A glutamate projecting from an alanine-rich helix was the most distinctive residue of the site, placing a negative charge beside a patch of small, nonpolar side chains. It belonged to the target, an ECF-subfamily RNA polymerase sigma-70 factor from Actinomycetes, represented here by what may be a single domain.

Target sequence: MVGLYRLLSSLDPSPVVTLNQAVAVAMVDGPEAGLAELTTLADDERMAGHHRPHAVRAHLLEMAGSLAAAKQEYQLAARLTTSVPEQRYLRERAGRLP

Starting binder, a 119-residue nanobody: QVQLVESGGGLVQAGGTLKLSCAASGSISDILIMAWYRQAPGKQRELVASITRRDYIIYADSVKGRFTISKDNAENTLYLRMNSLKPEDTAVYYCKADKLESGLLRYYWGQGTQVTVSS

Co-folded model of the target and the binder:
Amino acid sequence: MVGLYRLLSSLDPSPVVTLNQAVAVAMVDGPEAGLAELTTLADDERMAGHHRPHAVRAHLLEMAGSLAAAKQEYQLAARLTTSVPEQRYLRERAGRLP
Amino acid sequence: QVQLVESGGGLVQAGGTLKLSCAASGSISDILIMAWYRQAPGKQRELVASITRRDYIIYADSVKGRFTISKDNAENTLYLRMNSLKPEDTAVYYCKADKLESGLLRYYWGQGTQVTVSS
Repeated sequence: MVGLYRLLSSLDPSPVVTLNQAVAVAMVDGPEAGLAELTTLADDERMAGHHRPHAVRAHLLEMAGSLAAAKQEYQLAARLTTSVPEQRYLRERAGRLP
Repeated sequence: QVQLVESGGGLVQAGGTLKLSCAASGSISDILIMAWYRQAPGKQRELVASITRRDYIIYADSVKGRFTISKDNAENTLYLRMNSLKPEDTAVYYCKADKLESGLLRYYWGQGTQVTVSS
């Protein structure tokens, strides 16, 4: 959770608010509620090609037990980020999944 | 493995009410989210409302206060009650299910039901 929150804090306010809300909702109402909240970002062009919605989605899918889908999202997020430390983190998370 | 069949669409005057149903059949375990989408001519498909298996609900801003999503787990049926209908609500309405299968999240769609709201 803490690592996911740090990733969220680097985004523009409106998309960051939605990402923070999805994480908070997932903690209270379960990962599927968080995934439903992320649907509102699907068409946001400010987030087109950005890695963080995929990283958040990966964490929520992992919480929901959708491990293969979570791995795919971690790998996608790793391909999209330009930050070497973030890329290593995301690849490590993906590698821990089957 | 999930089949979704929508019904309840039709022609209604502005201000009227319709209730849509979506009957789910097949392997319906582990459905995480069910939703209603709509697509008007010349527009992209948009979310209308969604409900999770733990009853967390989201509405599009354009329908809040007018539409109510619900489900009947005994009948495996998703509902959308649409009140105070406007011509802008005219669209094909689709049922969607997000199901966890073999570690993957799979999406199932119905064929859609037409809703037409006359002025």

Residues were numbered sequentially along each chain, not by an antibody convention. All structures, and all judgments of whether an edit helped or harmed binding, were computed rather than measured. Each trial modified the best design so far, called the reference, and was compared with it.

Trial 1 made I58R in CDR2, where the isoleucine lay against target A36 and E37. In this variant, the predicted interaction was greatly weakened. No reliable pose emerged, suggesting that a possible charge pair did not compensate for lost nonpolar contact in this setting.

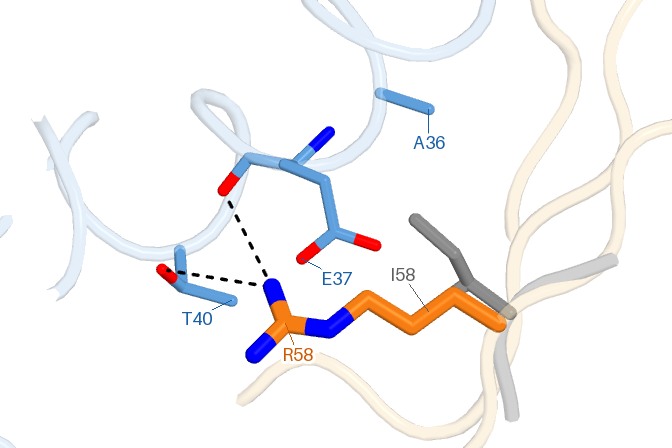
I58R is shown with the old side chain in gray, the new in orange, and target A36, E37 and T40 in blue. Here and below, any dashes link polar atoms that lie close in one sampled model; the text counts only contacts that most of the models share.

Trial 2, Y56W, replaced a CDR2 tyrosine that touched target V25, D29, A33 and E37 and hydrogen-bonded to E37. The variant showed sharply reduced predicted binding. It could not be placed with confidence, perhaps because tryptophan is bulkier and lacks the hydroxyl.

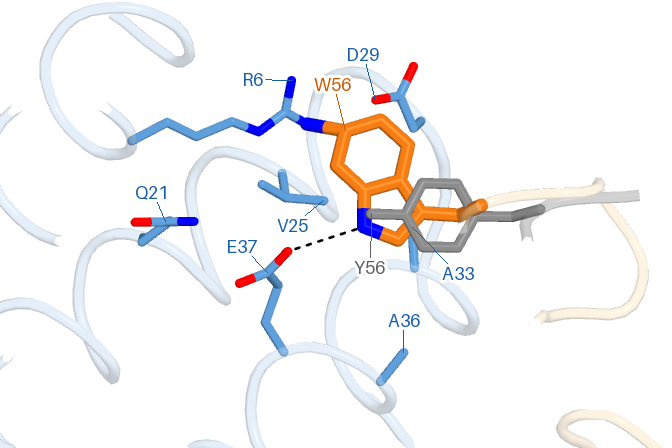
Y56W is shown with target V25, D29, A33 and E37.

Trial 3 tested G103S in CDR3, where the glycine backbone hydrogen-bonded to target S66, A68 and A69. The edit tended to leave modelled binding alone and was not kept. Serine made the same bonds, plausibly because they required only its main chain.

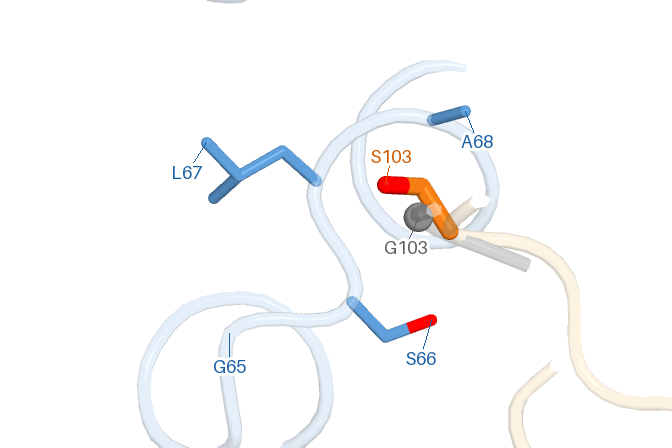
G103S is shown near target S66 and A68.

Trial 4, Y56K/L100M, replaced the tyrosine bonded to target E37 and a CDR3 leucine resting on target G65 and S66. The pair made predicted binding much weaker. No dependable pose was found; loss of the aromatic ring was a plausible cause, but neither edit was isolated.

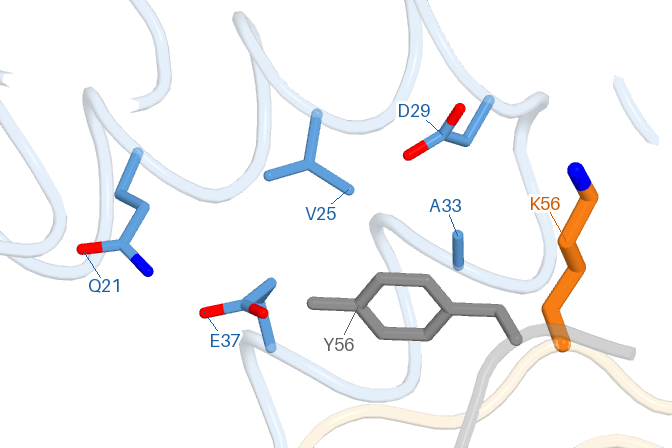
Y56K is shown with target V25, D29, A33 and E37.

Trial 5, L100I, changed only the leucine on target G65 and S66. The computed binding outlook was positive, and the variant became the reference. Isoleucine touched the same residues, so the contacts did not explain the gain, although its β-branch may have steadied the loop.

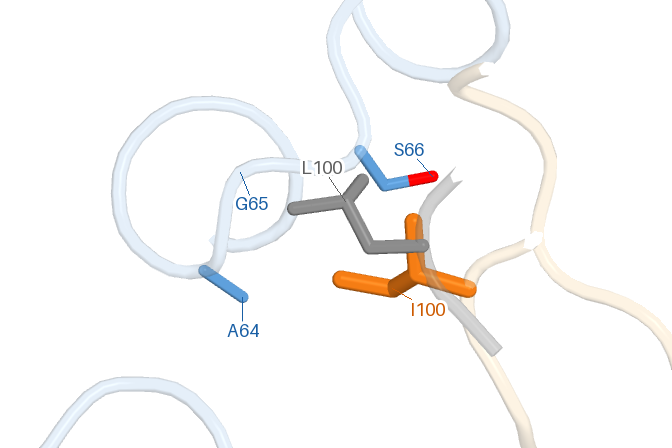
L100I is shown beside target A64, G65 and S66.

Trial 6 repeated I58R on the new reference, again removing the isoleucine from target A36 and E37. The modelled interaction was severely weakened. No credible pose resulted, so the CDR3 change had apparently done nothing to accommodate arginine.

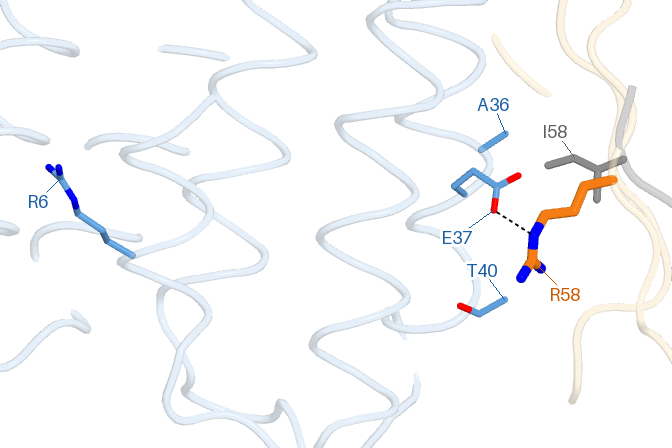
I58R is shown with target R6, A36, E37 and T40.

Trial 7, L32Y/L105R, altered a CDR1 leucine that grazed target E32, L35 and A64, and a CDR3 leucine whose backbone bonded to target S66. The variant showed far poorer predicted binding. Its placement was uncertain; tyrosine's bulk or repulsion between the new arginine and target R57 may have contributed.

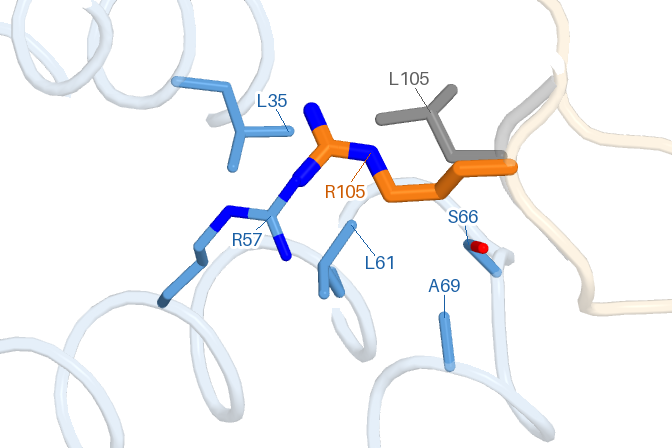
L105R is overlaid on the earlier pose, with target R57, L61 and S66.

Trial 8 combined two CDR2 edits, S50P/I58R. The serine had only brushed target A36, while the isoleucine contacted A36 and E37. Together the edits improved predicted binding, and both were carried forward. Proline settled against A36, and arginine formed a salt bridge with E37. Binder framework residues Y37 and L47 gained contact with target T40, and binder Y56 with target A36, while some packing on target E32 and G65 was lost. Since I58R alone had fared badly on the same reference, proline apparently made the arginine usable, perhaps by changing how the binder sat on the helix. Proline alone was not tested.

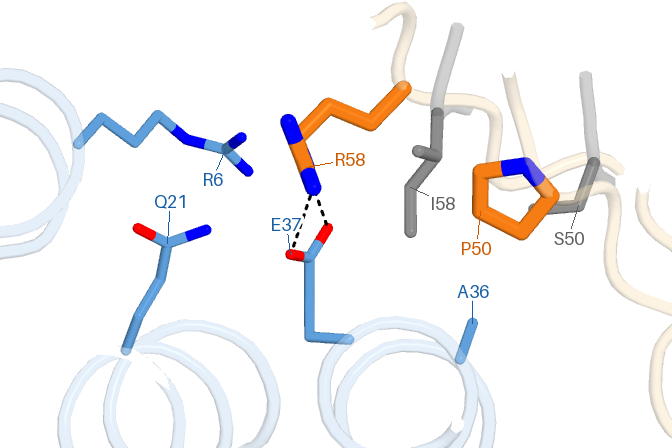
S50P/I58R is shown with target A36 and E37.

Trial 9, Y56W/D98E, changed the tyrosine bonded to target E37 and a CDR3 aspartate hydrogen-bonded to target T39. The edits made computed binding weaker. Tryptophan kept the tyrosine's neighbours but moved its hydrogen bond to target D29, while glutamate still bonded to T39 and also leaned on it. The shifted bond or the longer acid could have been responsible.

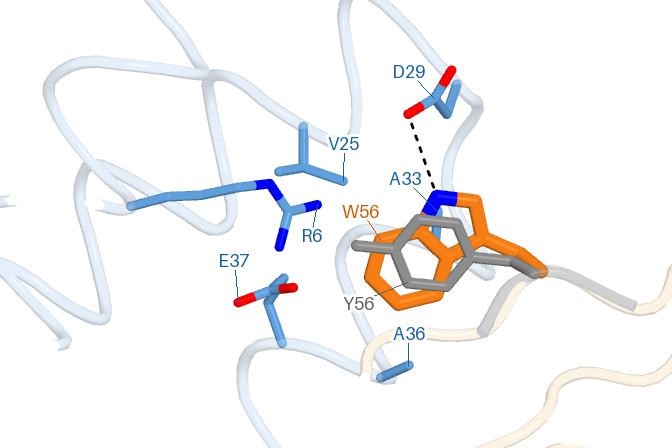
Y56W is shown among target V25, D29, A36 and E37.

Trial 10, Y56W/D98N, revisited the same partners of target E37 and T39. The predicted binding outlook was strongly negative. Tryptophan again bonded to target D29 but no longer reached E37, and asparagine scarcely met T39. Binder K96 also lost its hydrogen bonds to T39, and binder Y37 left target T40. Only position 98 differed from trial 9, suggesting that its negative charge helped to position K96.

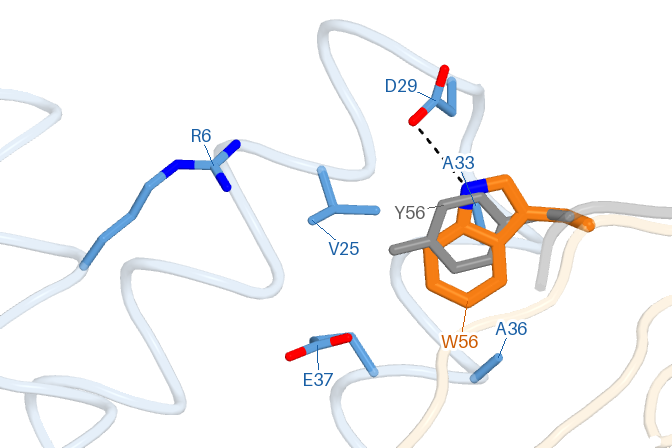
Y56W is shown with target D29, A33, A36 and E37.

Trial 11, R58K, replaced the arginine salt-bridged to target E37. In this variant, the predicted interaction was much weakened. Lysine kept the bridge, and contacts appeared at target E32 and A68, but binder K96 and Y37 lost their hold on target T39 and T40. Charge alone thus seemed insufficient; arginine's reach and flat guanidinium group may have set the binder's orientation.

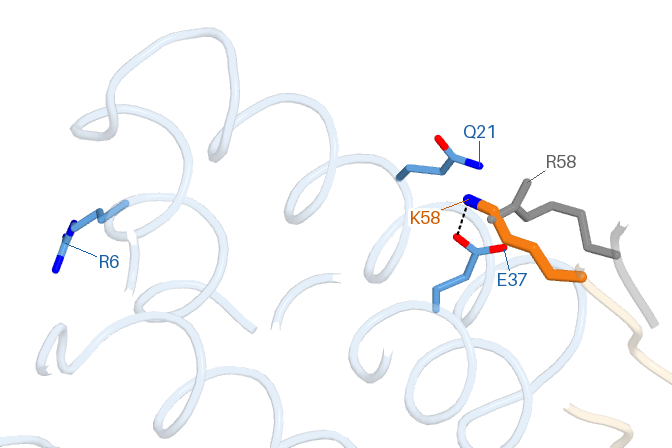
R58K is shown with target R6, Q21 and E37.

Trial 12, P50W, exchanged the proline lying against target A36. The variant showed greatly reduced modelled binding. It had no trustworthy pose, probably because an indole ring could not fit so close to the helix.

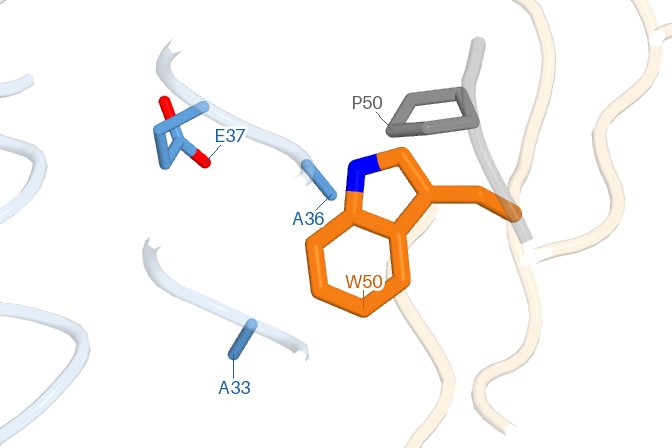
P50W is shown beside target A33, A36 and E37.

Trial 13 examined I33V, shortening a CDR1 isoleucine that touched target L35 and A36. The edit improved predicted binding and entered the reference. Valine retained only the A36 contact, while binder L47 gained target T39. Removing one carbon may have let the framework sit closer to the helix.

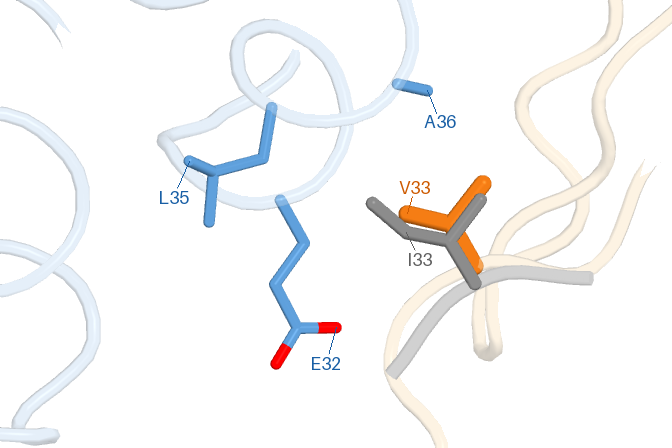
I33V is shown with target E32, L35 and A36.

Trial 14, L32M, replaced a leucine in marginal contact with target E32 and L35. It made expected binding weaker. Methionine nevertheless packed against both residues and target L61, so the contacts did not account for the decline.

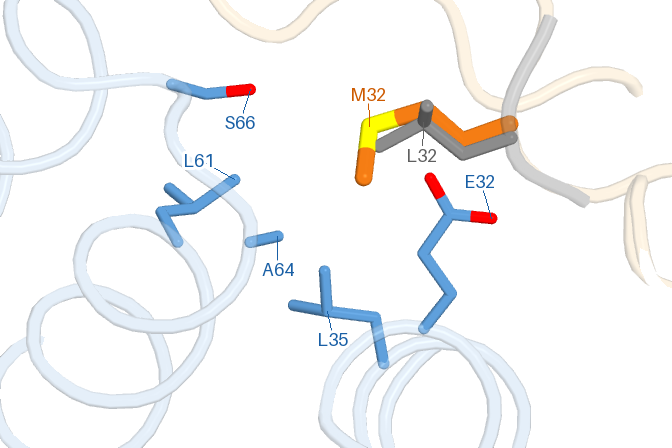
L32M is shown with target E32, L35 and L61.

Trial 15, R58Q/I100L, removed the arginine paired with target E37 and reverted the isoleucine on target S66. The computed binding outlook was very unfavorable. No pose could be assigned with confidence. Glutamine cannot form a salt bridge, and leucine undid an earlier gain, so both edits may have contributed.

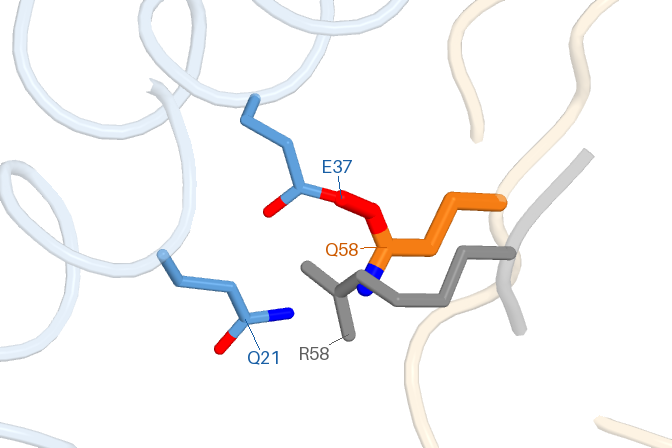
R58Q is shown near target Q21 and E37.

Trial 16, R53Y/L104F, replaced a CDR2 arginine salt-bridged to target E32 and a CDR3 leucine touching target Q72. The modelled interaction was heavily weakened. Without a reliable pose, the cost of losing the charge pair could not be separated from that of adding aromatic bulk.

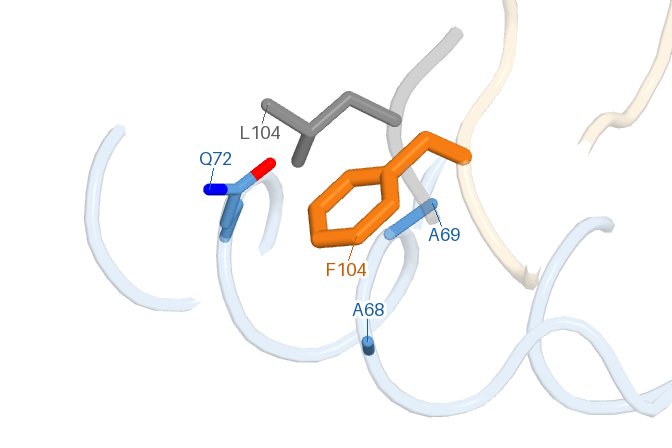
L104F is shown with target A68, A69 and Q72.

Trial 17, G103K, changed the glycine whose backbone bonded to that of target A69. The variant showed essentially unchanged predicted binding and was not adopted. Lysine preserved the bond and added contact with target A68, again suggesting that the main chain mattered most here.

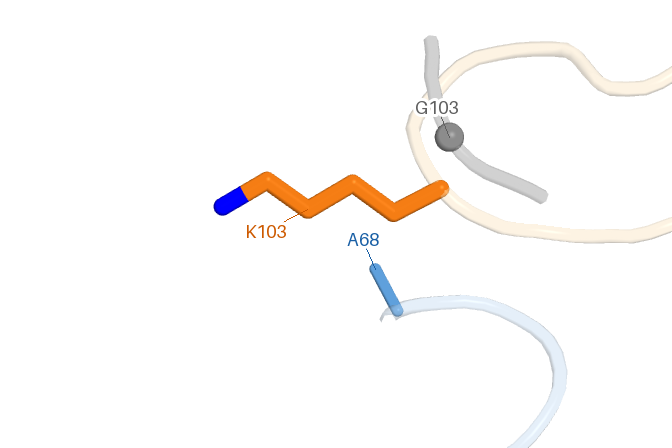
G103K is shown beside target A68.

Trial 18, R53P/I100F, altered the arginine paired with target E32 and the isoleucine against target S66. The combination greatly worsened predicted binding. Proline hardly reached E32, although binder T52 and R54 formed hydrogen bonds to it, and phenylalanine lay on target A69 and E73 instead of S66. Binder Y56 lost target V25 and D29, and binder Y37 lost target T40. The interface appeared to have shifted, through either edit or both.

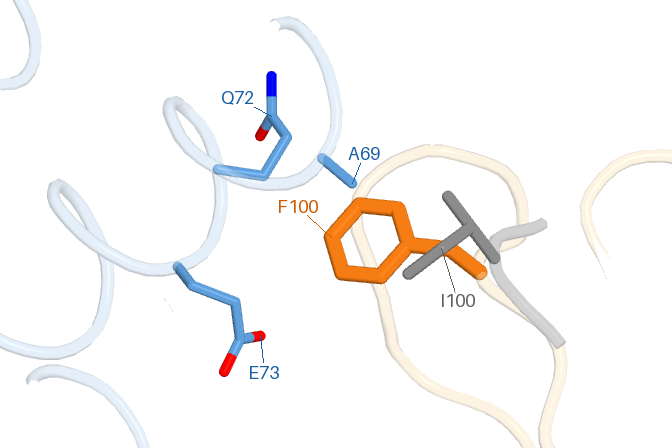
I100F is shown with target A69, Q72 and E73, the earlier binder overlaid on the new pose.

The best design overall was therefore the reference established in trial 13, carrying I33V/S50P/I58R/L100I. It was predicted to bind far better than the starting nanobody, with a confidently modelled interface.

Final sequence: QVQLVESGGGLVQAGGTLKLSCAASGSISDILVMAWYRQAPGKQRELVAPITRRDYIRYADSVKGRFTISKDNAENTLYLRMNSLKPEDTAVYYCKADKIESGLLRYYWGQGTQVTVSS

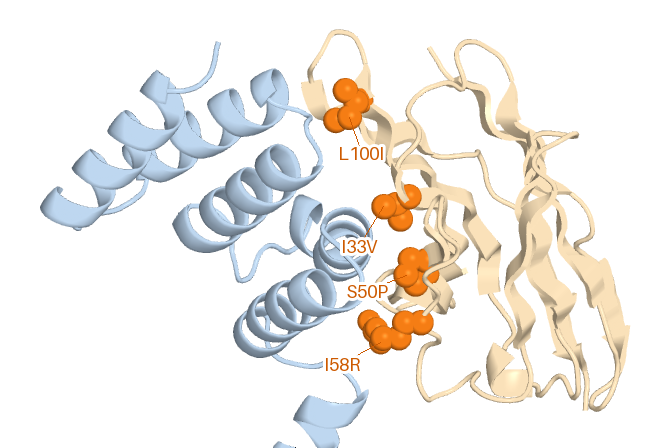
The final complex is shown with the target in pale blue, the binder in pale orange and the changed side chains as orange spheres.

The predictions favored a binder fitted closely to the target helix running through E32, A36, E37 and T40. Compact nonpolar binder residues, V33 and P50, covered target A36. Target E37 was best served by a hydrogen-bonding tyrosine at binder position 56 and an arginine at 58, the latter favored only alongside P50. Binder R53 paired with target E32, while binder K96 and an acidic D98 bonded to target T39, and framework Y37 and L47 covered target T40. These supporting contacts were not tested by single edits. At target S66, isoleucine was preferred to leucine in binder position 100, whereas position 103 bonded through its backbone and tolerated serine or lysine.

The predictions disfavored tryptophan at binder positions 50 and 56, lysine at 58 and methionine at 32, as well as every combination that removed R53 or Y56. Added contacts were no guarantee of better predicted binding, and the gains came with edits that seemed to improve the seating of the binder as a whole.